# Designing a minibinder against hypoxanthine phosphoribosyltransferase

The starting design was a helical minibinder of 77 residues that could not be placed reliably on its target, a hypoxanthine phosphoribosyltransferase from Cyclobacteriaceae. All structures and outcomes here were computed, and none was measured in an experiment.

Target sequence: MSKKIHDKSFEIFLTKEEIESRVSSLGAQIKKDFERKDPVLLGVLKGCFVFMADLSRAIDLPVEVSFIRLQSYKGFLSTGKPQISLSIKEKLEGRDILIVEDIVDTGNSIYHLKKELEDLRPNSVSIVALLYKPDAFRFNYPIDYVGFEIPNKFVVGYGLDYDDLGRNLPDIYQVID

Starting binder sequence: SEELSEEEMEALKELVKEMMKNLMMDMGMSEENAEEVAEDMVDFYAERGFDLRRIARKLDGPGGREALIRLLYIWLR

Predicted complex (target, then binder):
């Protein structure tokens, strides 16, 4: 019933079956919206990898899948702001970009990613988040596709970790203590 | 928790904030930026039910820099 990871106890919040069903629904909607576009799915490492694997197959279109990572901590420490590395710039220019995130909490990383993408003159930029915390979100940009709106509580599983553990859990768990 | 008064929690938040700030400065961040980020991070983690005493022990221990980096990555989400 509950699962202990390090010092915290967690309980199942979203089952793998609930996640699978919602990801299938998101994929169908994205297919409809992107079938006449030029889609590139852009995953933000690290935790998105499970969601990207499932979503990209659920969309059922010929899509490109690419990943970026946030700039190293050295860049952040020198400026006080997240730095985004765009190692795939040529693949993104003029495309219909769908940013794929496992969770949008404060929204800081996506805010800065969107600013860096502007220079590439994409045809469009949309965001899909499996999990969204509306009460924690600090910006006003839209999240175009939302899997689940969740409370402002910590979660693990389905790619999300707590201090290196929990990423491989098939369900999403929510902290209870 | 039921173990901490409001006053004790505020003192713990201030302690953790100073620890984060000092680590960020030691790693090259300006004092102004470190203060701003540290304050926001402490509130972020407290709001989400993290045990700030455990965070403090990790920051004070031999892996403090790595602990800070992991906290930064979560905070940025």
């Amino acid at each position: 019933m509950s699962k202990k990871i390090h010092d915290k106890s967690f309980e199942i919040f979203l089952t793998k079956e609930e996640i699978e069903s919602r990801v299938s629904s998101l994929g169908a909607q994205i297919k409809k919206d992107f079938e006449r576009k030029d889609p590139v799915l852009l995953g933000v490492l690290k935790g998105c990898f499970v969601f990207m694997a499932d979503l990209s197959r659920a969309i059922d279109l010929p899509v490109e899948v690419s990943f970026i990572r946030l700039q190293s901590y050295k860049g952040f420490l020198s400026t006080g702001k997240p730095q985004i590395s765009l190692s795939i710039k040529e693949k993104l220019e003029g495309r219909d970009i769908l940013i794929v995130e496992d969770i949008v909490d404060t929204g800081n990383s996506i805010y800065h990613l969107k600013k860096e993408l502007e220079d590439l003159r994409p045809n469009s930029v949309s965001i899909v988040a499996l999990l969204y915390k509306p009460d924690a979100f600090r910006f006003n940009y839209p999240i175009d596709y939302v899997g689940f709106e969740i409370p402002n509580k910590f979660v693990v599983g389905y790619g999300l970790d707590y201090d290196d553990l929990g990423r491989n859990l098939p369900d999403i768990y929510q902290v209870i203590d | 928790s039921e173990e901490l008064s409001e006053e004790e929690m505020e003192a713990l938040k201030e302690l953790v904030k100073e620890m984060m700030k000092n680590l960020m400065m030691d790693m090259g961040m300006s004092e102004e930026n470190a203060e701003e980020v540290a304050e926001d991070m402490v509130d972020f983690y407290a709001e989400r039910g993290f045990d700030l005493r455990r965070i403090a022990r990790k920051l004070d221990g031999p892996g403090g820099r790595e602990a800070l980096i992991r906290l930064l990555y979560i905070w940025l989400r």

Each trial mutated the best binder so far, called the incumbent, and was compared with it.

## 1. Positions 54 and 70

Mutating arginine 54 to tyrosine and arginine 70 to lysine increased predicted affinity. The binder now took up a defined position, with Tyr54 in helix 3 resting against the target's Asp7, and Lys70 in helix 4 forming salt bridges to the target's Asp163 and Asp164. This trial alone could not divide the credit, and both mutations were carried forward.

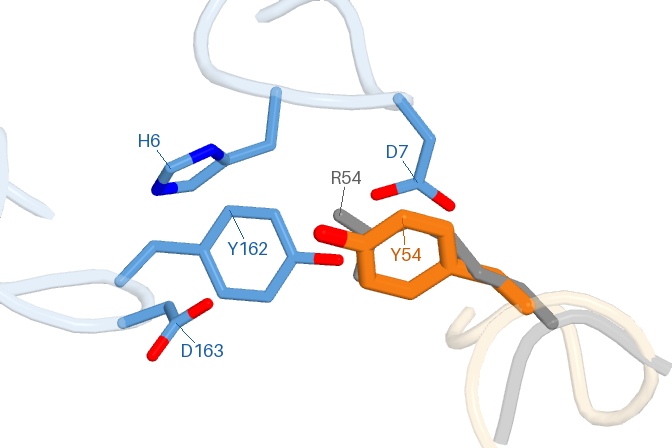
Arginine 54 (gray) to tyrosine (orange), with the target's His6, Asp7, Tyr162 and Asp163 in blue. Each close-up shows one of several predicted models, with close polar atoms joined by dashes; some don't hold up in repeat predictions, and the text doesn't count them.

## 2. Position 75

Tryptophan 75 to leucine, in helix 4, was predicted to be tolerated. The tryptophan had lain against the target's Phe76. With leucine there was instead a backbone hydrogen bond to the target's Thr106, and the binder's Leu76 reached the target's Asn108. Gains and losses may have balanced, and the incumbent kept Trp75.

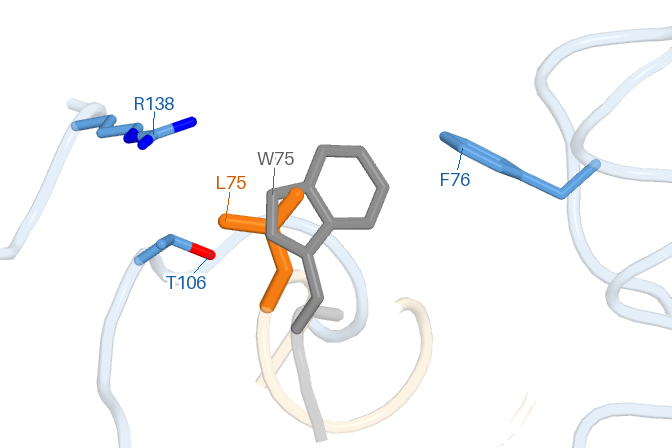
Tryptophan 75 to leucine, beside the target's Phe76, Thr106 and Arg138.

## 3. Position 44

Changing phenylalanine 44 to methionine gave a poorer predicted binder. From helix 2, the ring had covered the target's Asp105 and Thr106, and without it the binder's placement became uncertain. A flexible chain probably could not supply the same broad, rigid surface. Phe44 stayed.

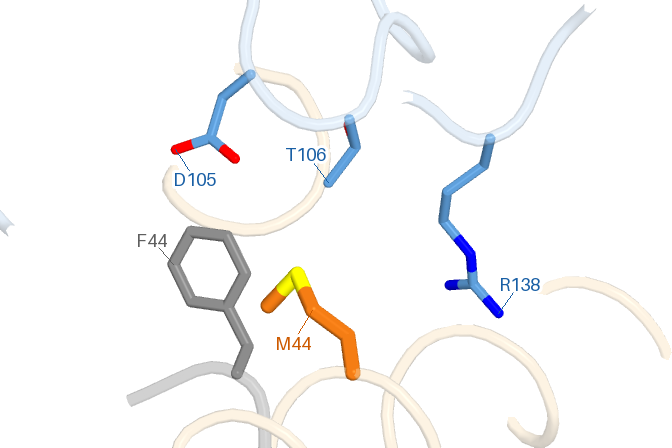
Phenylalanine 44 to methionine, with the target's Asp105, Thr106 and Arg138.

## 4. Position 54

The predicted effect of reverting tyrosine 54 to arginine was negative. Tyrosine had leaned on the target's Asp7, whereas the arginine variant had no dependable binding position. Lys70 alone was therefore not enough to settle the binder, and Tyr54 was retained.

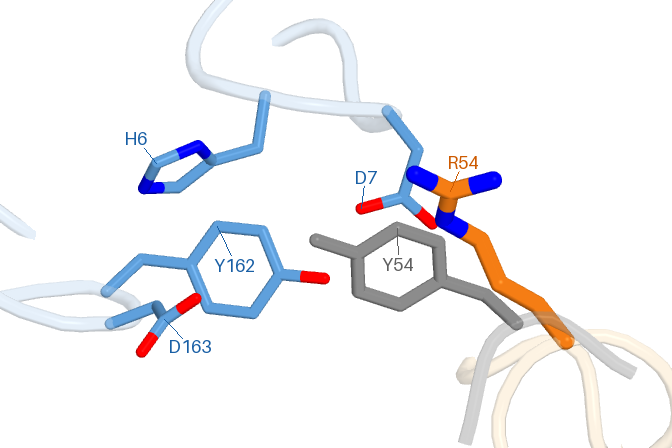
Tyrosine 54 to arginine, near the target's His6, Asp7, Tyr162 and Asp163.

## 5. Position 51

Aspartate 51 to asparagine left predicted affinity about the same. This loop residue had held a negative charge close to the target's Asp7, and the neutral amide hydrogen-bonded to it instead. The binder's Leu76 also met the target's Asn108. The contacts did not explain why these apparent gains brought no benefit, and the incumbent stood.

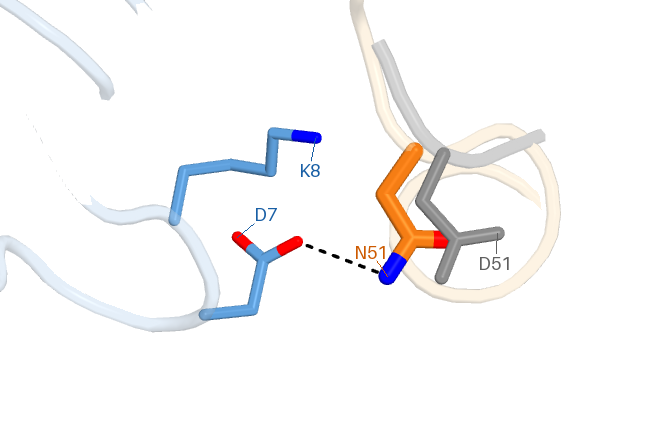
Aspartate 51 to asparagine, beside the target's Asp7 and Lys8.

## 6. Position 40

Aspartate 40 to arginine, in helix 2, was predicted to be damaging. The aspartate had formed a salt bridge with the target's Arg138, and after the mutation the binder could no longer be placed with confidence. Reversing the charge likely turned attraction into repulsion. Asp40 was kept.

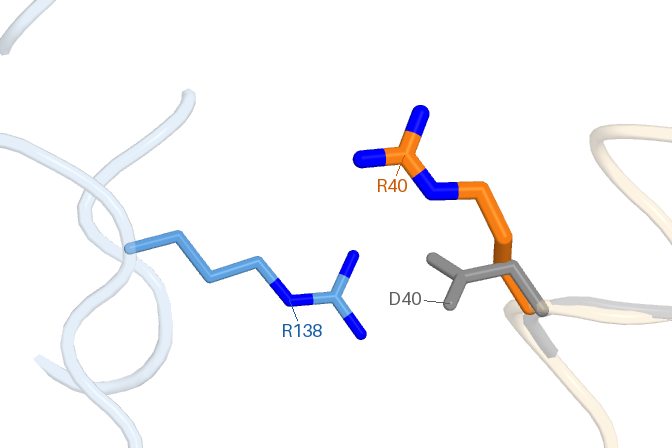
Aspartate 40 to arginine, with the target's Arg138.

## 7. Position 74

Mutating isoleucine 74 to arginine produced a better predicted binder. This helix 4 residue still touched the target's Phe154, but now also made a salt bridge to the target's Asp161 and a hydrogen bond to its backbone. Arginine's long stem and charged tip seemed to suit an aromatic ring lying near an acid.

Elsewhere, the binder's Tyr54 gained contact with the target's Tyr162 and a hydrogen bond to its Asp163, while the binder's Leu76 settled against the target's Asn108. Arg74 joined the incumbent.

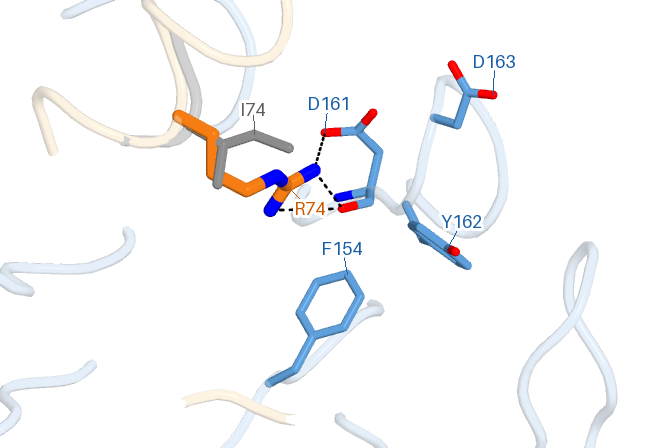
Isoleucine 74 to arginine, among the target's Phe154, Asp161, Tyr162 and Asp163.

## 8. Position 50

With phenylalanine 50 mutated to isoleucine, predicted affinity increased greatly. Both side chains sat against the target's Phe154 and Tyr162, so the visible differences lay around this loop position. The binder's Tyr45 and Arg48 gained contact with the target's Phe154, and Arg48 also with its Lys153, although the binder's Arg74 lost the salt bridge to Asp161. The smaller side chain may have let helix 2 draw closer to the target. Ile50 was carried forward.

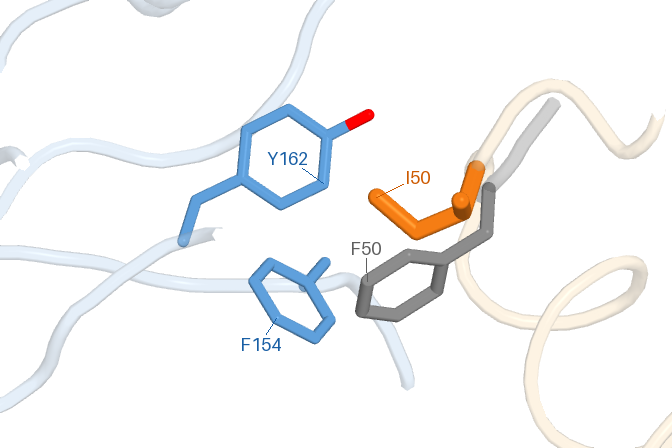
Phenylalanine 50 to isoleucine, with the target's Phe154 and Tyr162.

## 9. Position 50

Isoleucine 50 to leucine had a neutral predicted effect. Leucine met the same target residues, Phe154 and Tyr162, suggesting that a medium-sized aliphatic chain mattered more than where it branched. Ile50 remained.

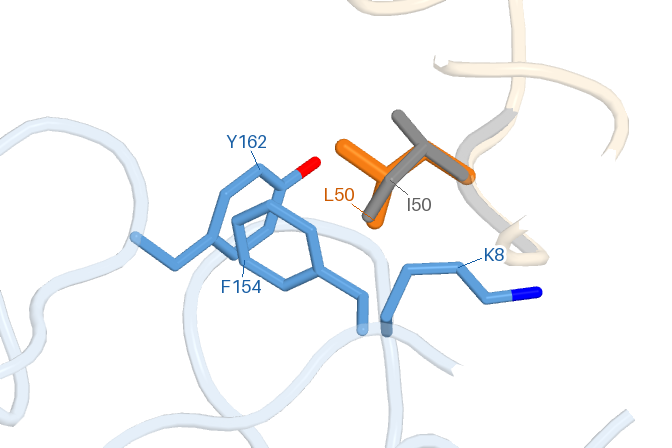
Isoleucine 50 to leucine, near the target's Lys8, Phe154 and Tyr162.

## 10. Position 48

Predicted affinity decreased sharply on changing arginine 48 to isoleucine in helix 2. Arginine had made a salt bridge to the target's Asp105 and a hydrogen bond to its Asn152, despite lying near its positive Lys133. Isoleucine lost those bonds, yet still lay along the target's Asn152, Lys153 and Phe154 and kept the backbone pairing with Phe154.

The binder's Tyr45 also left Phe154, and its Tyr73 lost a hydrogen bond to the backbone of the target's Leu45. A new backbone hydrogen bond from the binder's Leu76 to the target's Thr106 did not compensate. Arginine's polar tip appeared to be worth the nearby like charge, and Arg48 stayed.

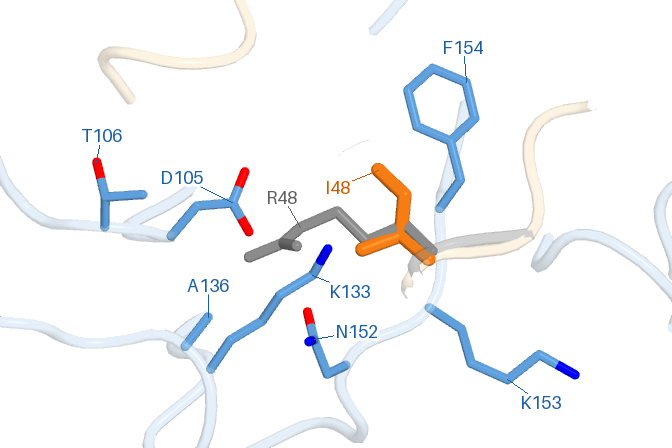
Arginine 48 to isoleucine, with the target's Asp105, Thr106, Lys133, Ala136, Asn152, Lys153 and Phe154.

## 11. Positions 40 and 48

Together, aspartate 40 to asparagine and arginine 48 to methionine were predicted to be damaging. Asn40 only grazed the target's Arg138, its former salt-bridge partner. Met48 preserved arginine's packing and backbone pairing and added contact with the target's Lys133, but lacked the polar bonds to its Asp105 and Asn152. The binder's Tyr73 again lost its hydrogen bond.

Removing the charge pairs from helix 2 was a plausible cause, though neither mutation was tested alone. Both were discarded.

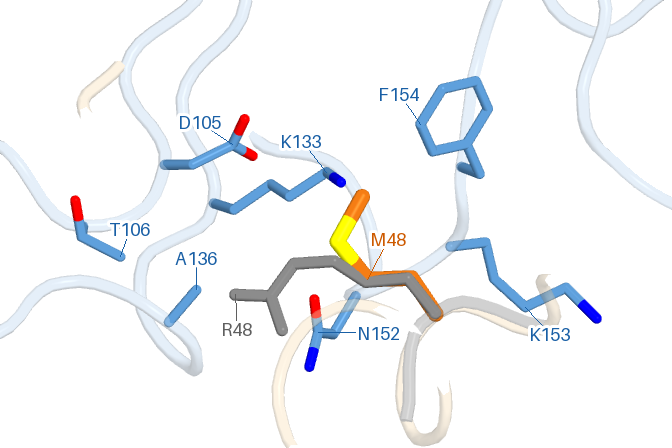
Arginine 48 to methionine, with the target's Asp105, Thr106, Lys133, Ala136, Asn152, Lys153 and Phe154.

## 12. Position 76

Leucine 76 to isoleucine, at the end of helix 4, was predicted to be tolerated. Both residues touched the target's Phe76 and made backbone hydrogen bonds with its Ser109. Isoleucine gave up packing and backbone pairing with the target's Asn108, and nestled against its Leu70, Pro82 and Ser109. The binder's Tyr73 lost its hydrogen bond here too, so that loss alone was unlikely to explain trials 10 and 11. The incumbent kept Leu76.

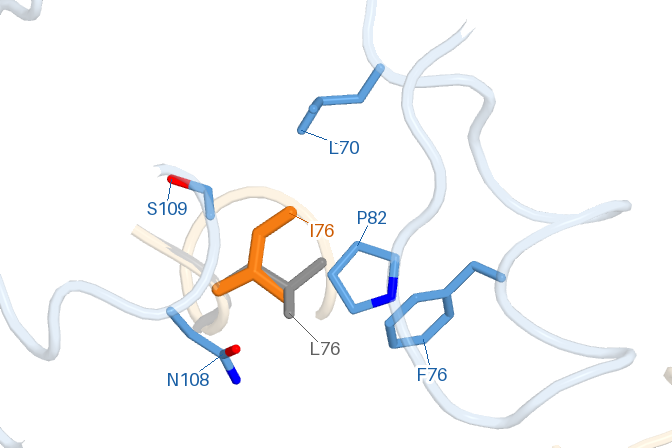
Leucine 76 to isoleucine, among the target's Leu70, Phe76, Pro82, Asn108 and Ser109.

## 13. Position 77

Mutating the terminal arginine 77 to glutamine made little difference to predicted affinity. Salt bridges to the target's Glu101 and Asp102 gave way to a hydrogen bond with Asp102, and the binder's Tyr73 parted from the target's Leu70. Contact with the target's Ile103 and backbone pairing with its Asp105 and Gly107 survived, and perhaps mattered more than the charge. Arg77 was retained.

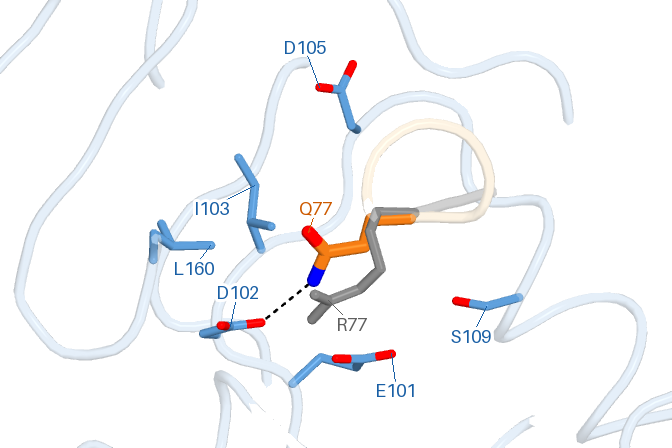
Arginine 77 to glutamine, with the target's Glu101, Asp102, Ile103, Asp105, Ser109 and Leu160.

## 14. Position 72

Leucine 72 to isoleucine gave a comparable predicted binder. Leucine had only brushed the target's Leu77 from helix 4, whereas isoleucine rested on its Phe76. The binder's Tyr73 lost its bond to the target's Leu45. Position 72 seemed peripheral, and the mutation was not adopted.

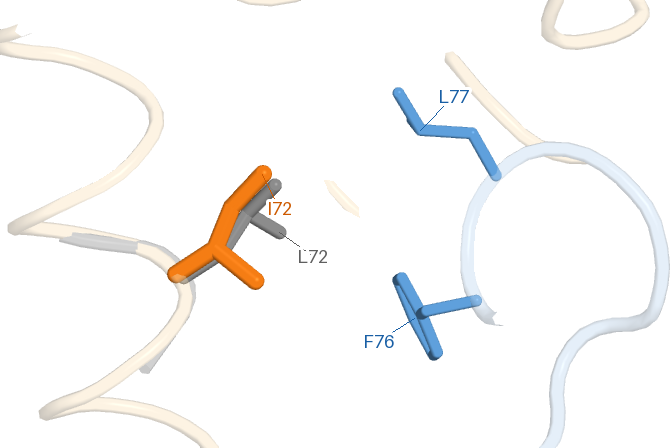
Leucine 72 to isoleucine, beside the target's Phe76 and Leu77.

## 15. Position 69

The predicted effect of changing isoleucine 69 to leucine was neutral. Either isomer at this helix 4 position lay against the target's Tyr73, presumably offering the ring a similar hydrophobic surface. Ile69 stayed.

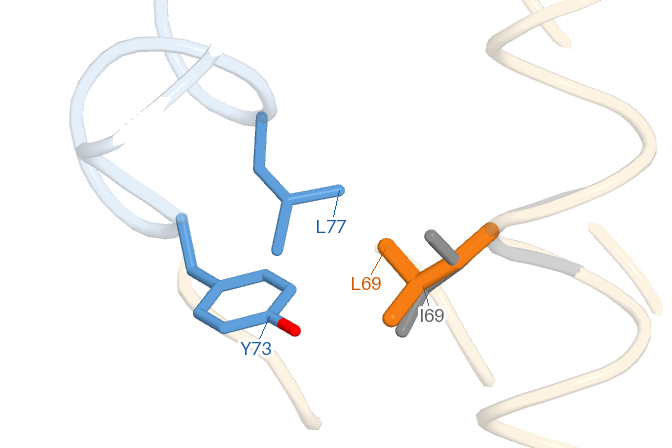
Isoleucine 69 to leucine, near the target's Tyr73 and Leu77.

## 16. Positions 50 and 54

Combining isoleucine 50 to leucine with tyrosine 54 to lysine gave a far poorer predicted binder. Leu50 maintained contact with the target's Phe154 and Tyr162. Tyr54 had fitted against the target's His6, Asp7, Tyr162 and Asp163, hydrogen-bonding to His6 and Asp163, but lysine touched only Asp7. The binder's Tyr73 also lost its hydrogen bond.

Because Leu50 alone had been tolerated, Lys54 was the likely cause. Even beside acidic residues, a positive charge apparently could not replace the ring and hydroxyl. Neither mutation was kept.

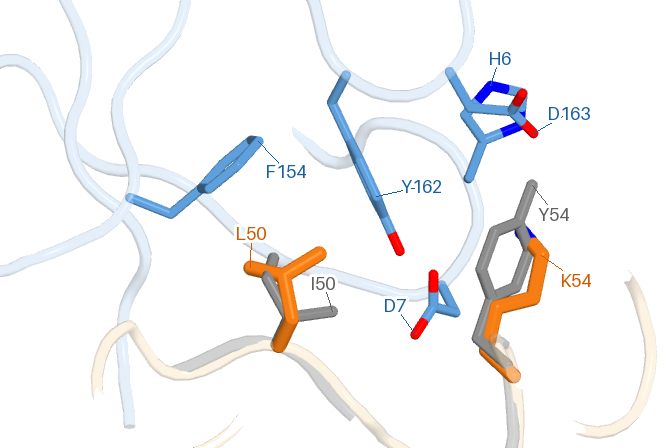
Tyrosine 54 to lysine and isoleucine 50 to leucine, with the target's His6, Asp7, Phe154, Tyr162 and Asp163.

## The final design

The best design came from trial 8 and was a far better predicted binder than the start. It carried Ile50, Tyr54, Lys70 and Arg74, and its interface was modelled with confidence.

Final binder sequence: SEELSEEEMEALKELVKEMMKNLMMDMGMSEENAEEVAEDMVDFYAERGIDLRYIARKLDGPGGREALIKLLYRWLR

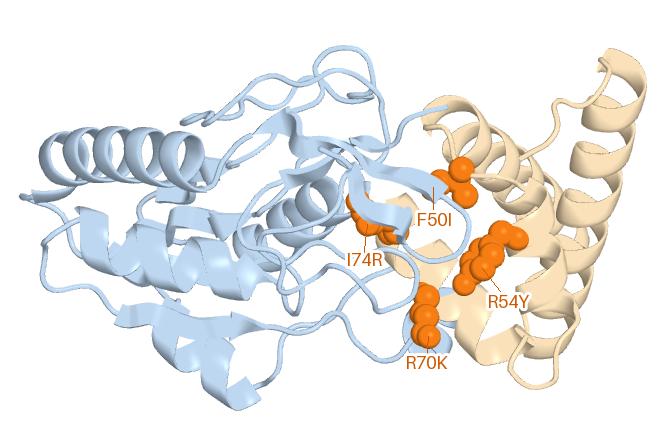
The final complex, with the target pale blue, the binder pale orange and the side chains that differ from the start as orange spheres.

## What this target wants from a binder

Around the target's Phe154 and Tyr162, the predictions favored isoleucine or leucine over phenylalanine at binder position 50, tyrosine at 54 for both packing and hydrogen bonding, and arginine at 74 to reach the target's backbone. On helix 2 they favored an acid at 40 facing the target's Arg138, an aromatic ring at 44 over its Asp105 and Thr106, and arginine at 48 bonding to its Asp105 and Asn152. The binder's Lys58 and Lys70 complemented the acidic patch at the target's Asp163, although their own contributions were not established.

The binder's C-terminal stretch was more permissive, accepting aliphatic replacements at 69, 72, 75 and 76 and glutamine at 77. The changes to avoid, according to the predictions, were a positive charge at 40 or 54, methionine in place of the ring at 44, and a purely hydrophobic side chain at 48.